Q: The target is a C2H2-type domain-containing protein from Pyrodictiaceae.

Target sequence: MNQHRPFSNMLPRIVELVARAAAGLKYDVKEYVASESIAAILTSLIDELTKTIVEEDEGVIRCGLCGRGPFTRKGLYLHLKRVHARQIEELVLSELEHRVWVMKNKLNS

Starting nanobody: QVQLQESGGGLVQAGGSLRLSCAVSGIDVSDIRFYWYRQAPGKQRELVAIIEIDGDQAYADSAKGRFTISRDNTKNTVYLQMDNLKPEDTAVYYCNALYRLRRYWGQGTQVTVSS

This is the structural model for those sequences.
């Protein structure tokens, strides 16, 4: 393993996936990631992140990261990429590193 | 507002036990993942244990079989039970939570294990 930051070249694709998922747009993790195990991790992460990122109340969509809204679904997509890309990148990297740590250190399930 | 506060550290002889507590306010401990980290002098902070929302646990190799992470929803507190302590376990121990995409840290509690 020559790299200590194993997911850095995936970041632009990961932000796109998160933004699409949060806005209810079509996406396919396997189109961006060849590894089945990484794809499974990313799918789980995206599901968890969208629960925090998307605040929808009576059909009104707001960004869970900053409270801005209302958005259309396309508006939320653009907002996340423009305003929160770095925050999403940092969160996704941190969570991927932690989940890889868990896989490496898993001694019970 | 989320606050985490560790307690239970101290001086203990090798082979002894300590139970660290992380008292939590501002969030329900049943709703989020919790982490224990430690940092020895001159070393980088390392992850020691994780408890998931569903109660699933993971441990660093250095802690497996000796440390147990748990939570008590009634007291809104997360614990690290440390048994068979070794001098290498000497460090400042921190609890940590990720809530609404922010990491919250306690102030740390010193654990010193003498030989």
């Amino acid at each position: 393993m020559n790299q200590h930051r194993p997911f850095s070249n995936m970041l632009p694709r990961i932000v796109e996936l998160v933004a699409r998922a949060a806005a209810g747009l079509k996406y396919d993790v396997k189109e961006y990631v060849a590894s089945e195990s990484i794809a499974a991790i990313l799918t789980s992460l995206i599901d968890e992140l969208t629960k925090t990122i998307v605040e929808e109340d009576e059909g009104v969509i707001r960004c869970g990261l900053c409270g801005r809204g209302p958005f259309t679904r396309k508006g939320l997509y653009l907002h996340l990429k423009r305003v929160h890309a770095r925050q999403i990148e940092e969160l996704v990297l941190s969570e991927l590193e932690h989940r890889v740590w868990v896989m490496k250190n898993k001694l019970n399930s | 507002q989320v606050q985490l506060q560790e307690s239970g550290g101290g001086l203990v002889q090798a082979g002894g036990s300590l139970r660290l507590s992380c008292a939590v306010s501002g969030i329900d401990v049943s709703d989020i993942r919790f982490y224990w980290y430690r940092q020895a002098p001159g070393k980088q902070r390392e992850l020691v244990a994780i408890i998931e929302i569903d109660g699933d646990q993971a441990y660093a190799d250095s802690a497996k079989g000796r440390f147990t992470i748990s939570r008590d929803n009634t007291k809104n507190t997360v614990y690290l039970q440390m048994d068979n302590l070794k001098p290498e376990d000497t460090a400042v121990y921190y609890c940590n939570a990720l809530y609404r995409l922010r990491r919250y840290w306690g102030q740390g509690t010193q654990v010193t294990v003498s030989s």

A: The structures and binding effects here are all computed, not measured, and may be mistaken.

Q: The first round is S to E at position 30 in the binder's CDR1, numbering sequentially along the chain. S30 has no steady target contact. Would this variant be a stronger or a weaker candidate?

A: Stronger, the predictions suggest, so it becomes the parent sequence. E30 makes no steady contact either. Elsewhere, binder R33, Y35 and I50 gain contacts with target H98, while others fade, including R33's salt bridge to target E48. Any benefit seems indirect.

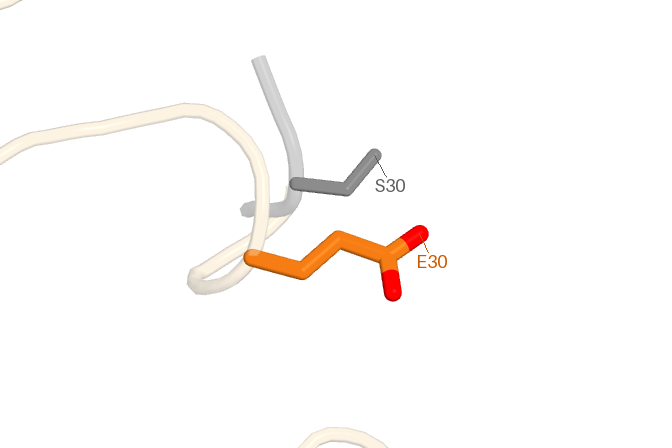
S to E at position 30, with no target residue near enough to draw; close-ups show old side chains in gray, new ones in orange and target residues in blue. Dashes in these pictures mark polar contacts in a single prediction; only those that persist from model to model count as bonds in the text.

Q: Binder Y35, in CDR1, rests against target H98 and hydrogen-bonds to it. What does Y to N at position 35 do to binding?

A: It weakens predicted binding. N35 keeps the hydrogen bond but loses the packing, so the aromatic ring probably contributes something a small amide cannot.

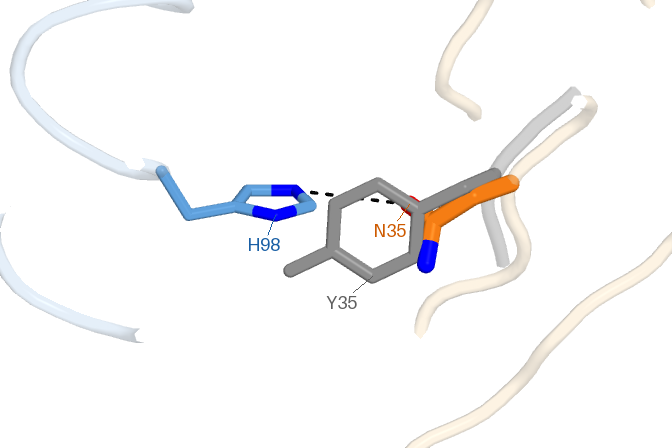
Y to N at position 35, beside target H98.

Q: Next come A to D at position 58 and Y to W at position 59, in CDR2. A58 sits against target V102, and Y59 grazes target W101 and N105. Which way does affinity move?

A: Sharply downward in the prediction, with no reliable binding arrangement emerging. A charge beside hydrophobic V102 could be costly, as could the bulkier tryptophan, but this round cannot separate them.

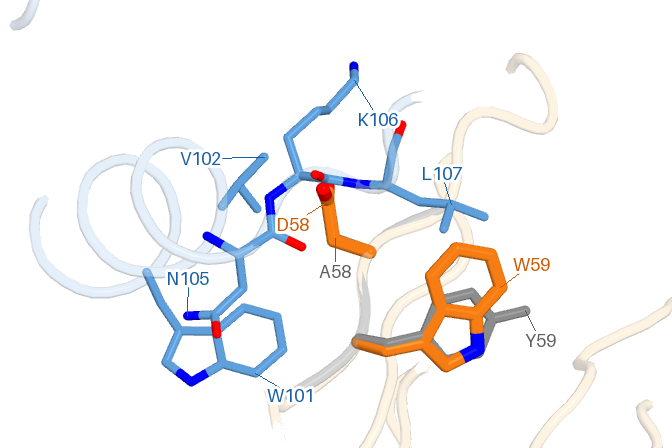
A to D at position 58 and Y to W at position 59, laid onto the parent's pose near target W101, V102, N105 and K106.

Q: Binder L98, in CDR3, only brushes target E95. How does L to I at position 98 fare against the parent sequence?

A: It is predicted to fare far worse, and its placement on the target becomes uncertain. So faint a contact does not explain that. Isoleucine branches closer to the backbone, which might disturb the base of the loop.

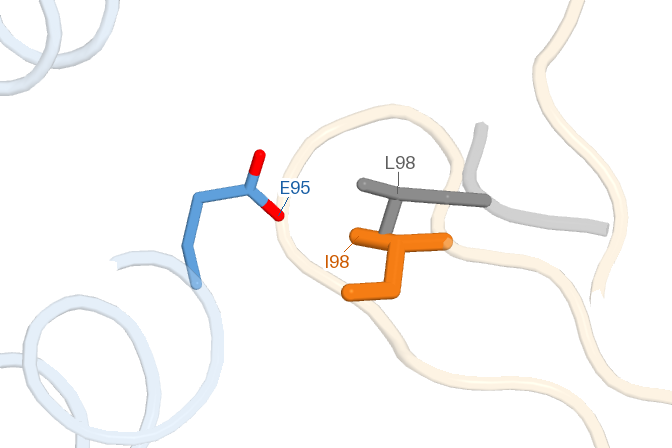
L to I at position 98, near target E95.

Q: Binder L101, in CDR3, nestles against target L49, T52 and L91. How does L to F at position 101 compare with the parent in affinity?

A: Its modelled affinity falls short. F101 lies against target L45, E48 and L49 instead, and binder R100 loses its salt bridge to target E55. The ring may be too large for the leucine's site, displacing the loop.

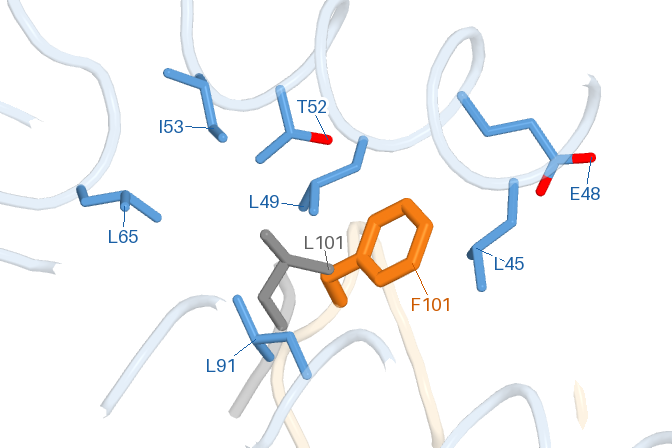
L to F at position 101, among target L45, E48, L49, T52 and L91.

Q: Binder R103, also in CDR3, hydrogen-bonds to target S94. Would R to K at position 103 make a stronger or a weaker candidate?

A: Neither; it is predicted to be about equivalent, and the parent stays. K103 keeps the bond, and binder R102 gains one to the backbone of target L65. Either long, positively charged donor seems to serve.

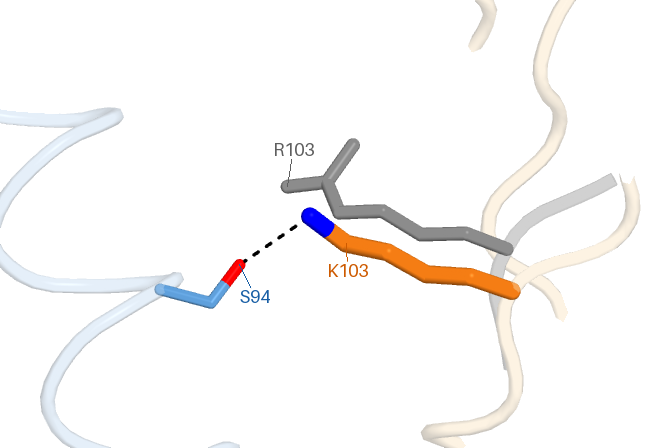
R to K at position 103, beside target S94.

Q: Binder R100, in the same loop, forms a salt bridge with target E55. What does R to N at position 100 do?

A: It greatly weakens predicted binding, leaving no dependable model of the complex. Asparagine is shorter and uncharged, so it probably cannot replace a charge pair that helps anchor CDR3.

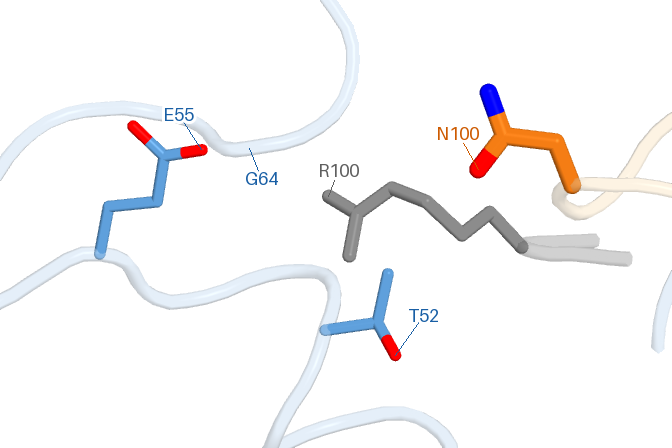
R to N at position 100, near target T52, E55 and G64.

Q: Back to binder Y59, with its light touch on target W101 and N105. Where does affinity go with Y to S at position 59?

A: Downward, as computed. S59 still grazes both residues, but contacts shift elsewhere: binder R33 leaves target H98 and pairs with target E48, and binder E52 loses its hydrogen bond to H98. The ring may support CDR2 more than it grips the target.

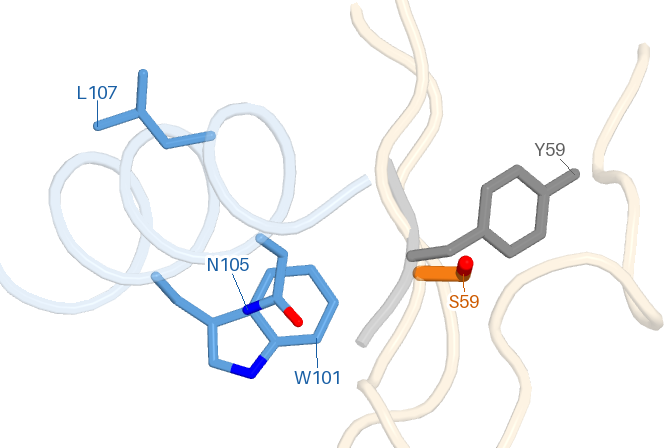
Y to S at position 59, near target W101, N105 and L107.

Q: And how does Y to H at position 59, replacing that same lightly touching tyrosine, fare?

A: About equally, by prediction, so Y59 stays. H59 makes the same glancing contacts. Taken with serine, this hints that a ring of moderate size is useful here, while tyrosine's hydroxyl is dispensable.

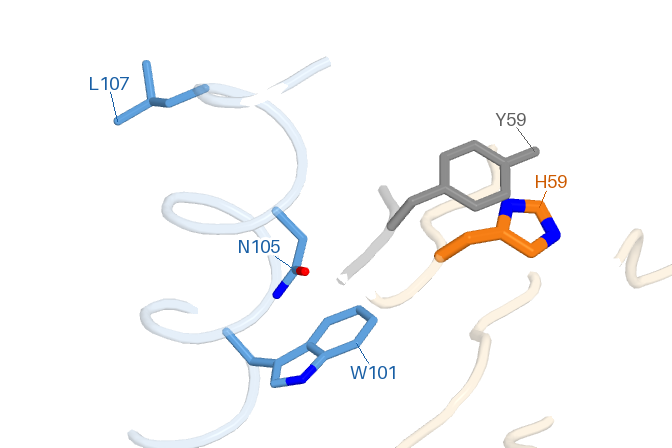
Y to H at position 59, near target W101, N105 and L107.

Q: Binder A58 leans on target V102. How does A to T at position 58 compare with the parent?

A: It outperforms the parent in the prediction and takes its place. T58 reaches target W101 and K106 as well as V102, and the backbone of binder Q57 gains a hydrogen bond to K106. A slightly larger, uncharged side chain seems to fill space that alanine leaves open.

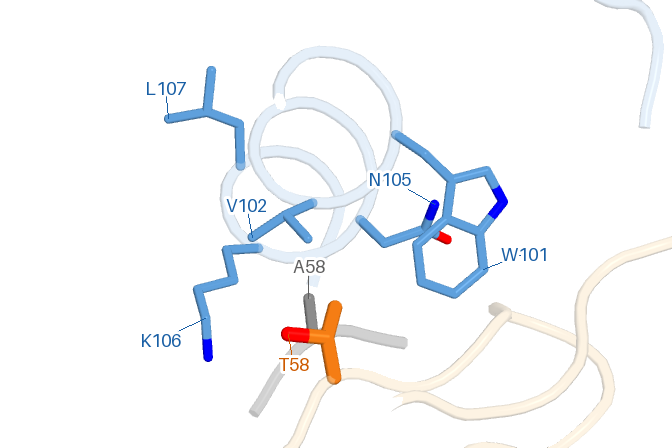
A to T at position 58, beside target W101, V102 and K106.

Q: Now take D to S at position 28 in CDR1 with Q to L at position 57 in CDR2. D28 has no steady target contact, and Q57 bonds to target K106 through its backbone. Stronger candidate or weaker?

A: Stronger, it seems from the modelling, and both edits join the parent sequence. S28 makes no steady contact, L57 keeps the backbone bond, and binder R33 gains a hydrogen bond to target H98. Neither new side chain has a contact that explains the gain, and neither can be credited alone.

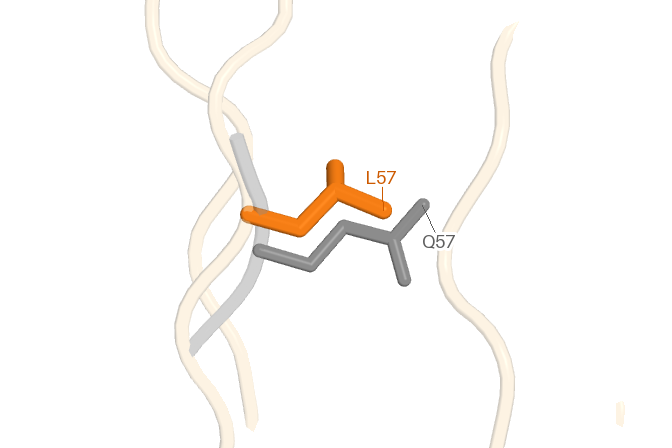
Q to L at position 57, with no target residue close enough to draw.

Q: What do L to R at position 57 and L to V at position 101 do together? L57's backbone bonds to target K106, and L101 contacts target L49, T52 and L91.

A: They weaken predicted binding. R57 retains the backbone bond, and binder T58 gains contact with target N105. V101 keeps target T52 and L91 but trades L49 for L65. Valine may fill the site less well, or arginine may be unwelcome near K106; the causes are entangled.

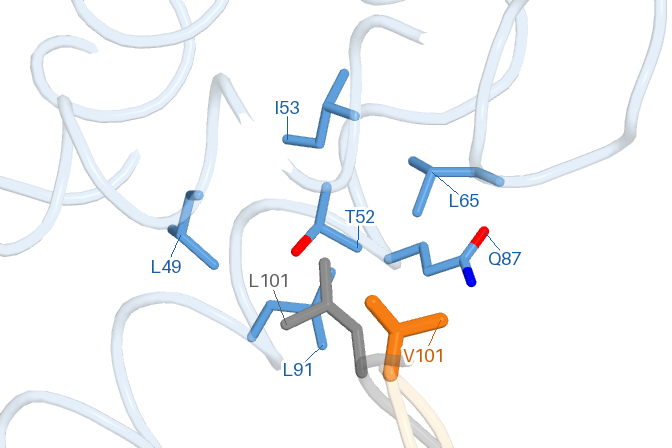
L to V at position 101, among target L49, T52, L65 and L91.

Q: Binder Y35 still offers target H98 both its ring and a hydrogen bond. Which direction does affinity take with Y to S at position 35?

A: Steeply downward, the prediction says. S35 has no steady target contact, and a salt bridge gained between binder R103 and target E95 does not compensate. The series suggests both of tyrosine's roles count: asparagine gives up the packing and does worse, while serine also gives up the bond and does far worse.

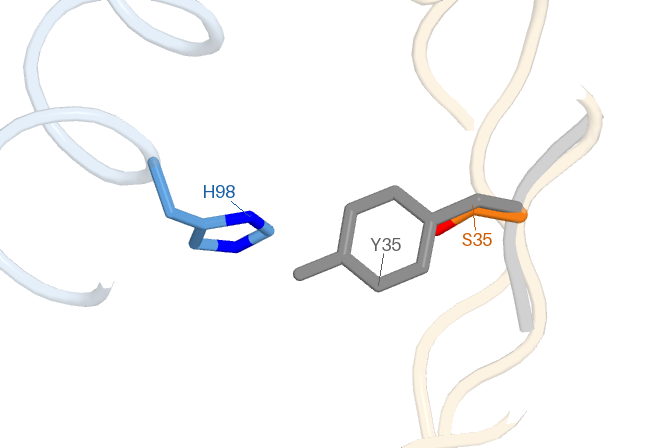
Y to S at position 35, near target H98.

Q: In CDR2, binder I50 touches target H98 and W101, and T58 touches target W101, V102 and K106. How does I to V at position 50 with T to Y at position 58 fare?

A: It is expected to fare worse. Both positions keep their partners, but binder D56 and L57 lose their bonds to target K106, and binder A60 comes away from target W101. Tyrosine's bulk may push the loop off the helix, though the smaller valine could also be responsible.

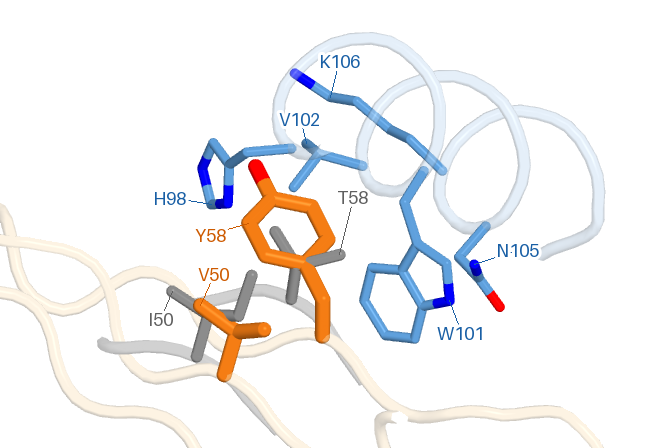
I to V at position 50 and T to Y at position 58, near target H98, W101, V102 and K106.

Q: Binder D56, in CDR2, forms a salt bridge with target K106. How does D to I at position 56 measure up?

A: It falls short of the parent in predicted affinity. I56 finds no steady contact, and the hydrogen bonds from binder L57 to K106 and binder R33 to target H98 also disappear. The charge pair probably holds this edge of the interface in place.

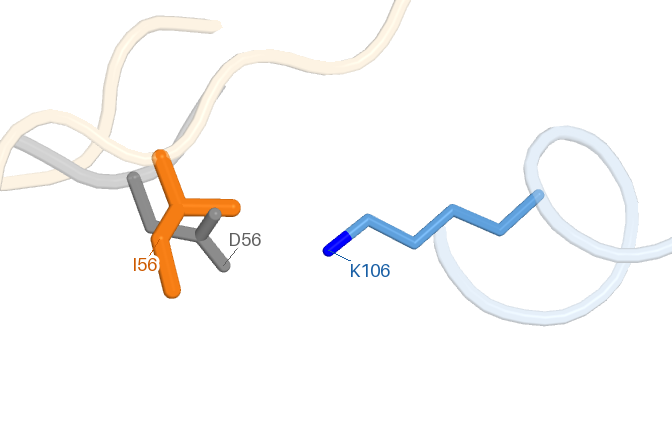
D to I at position 56, near target K106.

Q: Consider R to N at position 33 in CDR1 with R to F at position 100 in CDR3. R33 pairs with target E95 and both touches and hydrogen-bonds to target H98; R100 pairs with target E55. Is this a stronger or a weaker candidate?

A: Far weaker, by prediction, with no convincing fit to the target. Both edits remove a positive charge facing a glutamate. The earlier R to N at position 100 suggests losing that arginine could be enough, so R33's share is unknown.

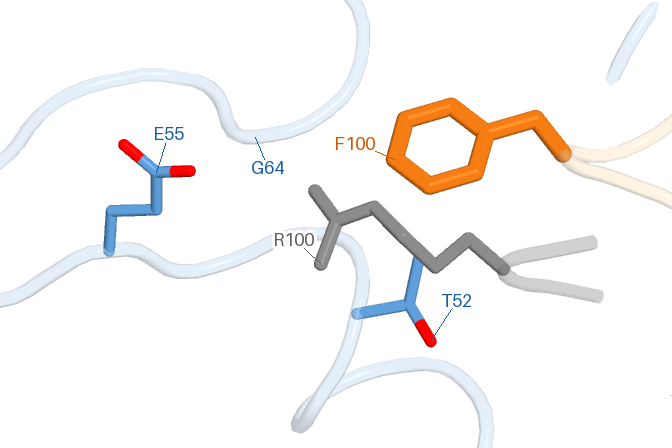
R to F at position 100, near target T52, E55 and G64.

Q: Which design comes out best overall?

A: The one carrying D to S at position 28, S to E at position 30, Q to L at position 57 and A to T at position 58. It is predicted to bind far better than the start, with moderate confidence in the modelled interface.

Its sequence: QVQLQESGGGLVQAGGSLRLSCAVSGISVEDIRFYWYRQAPGKQRELVAIIEIDGDLTYADSAKGRFTISRDNTKNTVYLQMDNLKPEDTAVYYCNALYRLRRYWGQGTQVTVSS

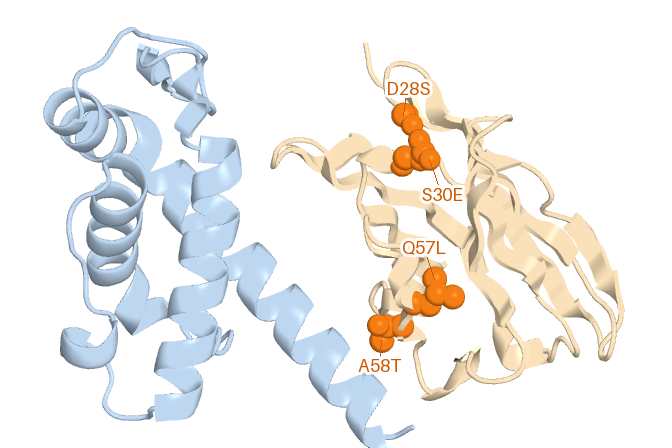
The final complex, with the target in pale blue, the binder in pale orange and side chains that differ from the start as orange spheres.

Q: What does this target want from a binder?

A: The predictions favor close packing along the target helix bearing H98, W101 and V102, with complementary charges around it. Target H98 is best served by tyrosine at binder position 35, alongside binder R33, I50 and E52. Target W101 meets binder L47, I50, A60 and T58, and threonine beats alanine at that last position.

For charge, they favor arginine at binder position 100 facing target E55 and aspartate at 56 facing target K106; binder R33 also pairs with target E95. Leucine suits binder positions 98 and 101. Position 103 accepts arginine or lysine, and 59 accepts tyrosine or histidine.

They disfavor shrinking binder Y35, removing the charges at 56 or 100, and placing isoleucine at 98, phenylalanine at 101 or serine at 59. Aspartate or tyrosine at 58 and valine at 101 also look risky, though each appears only alongside another edit.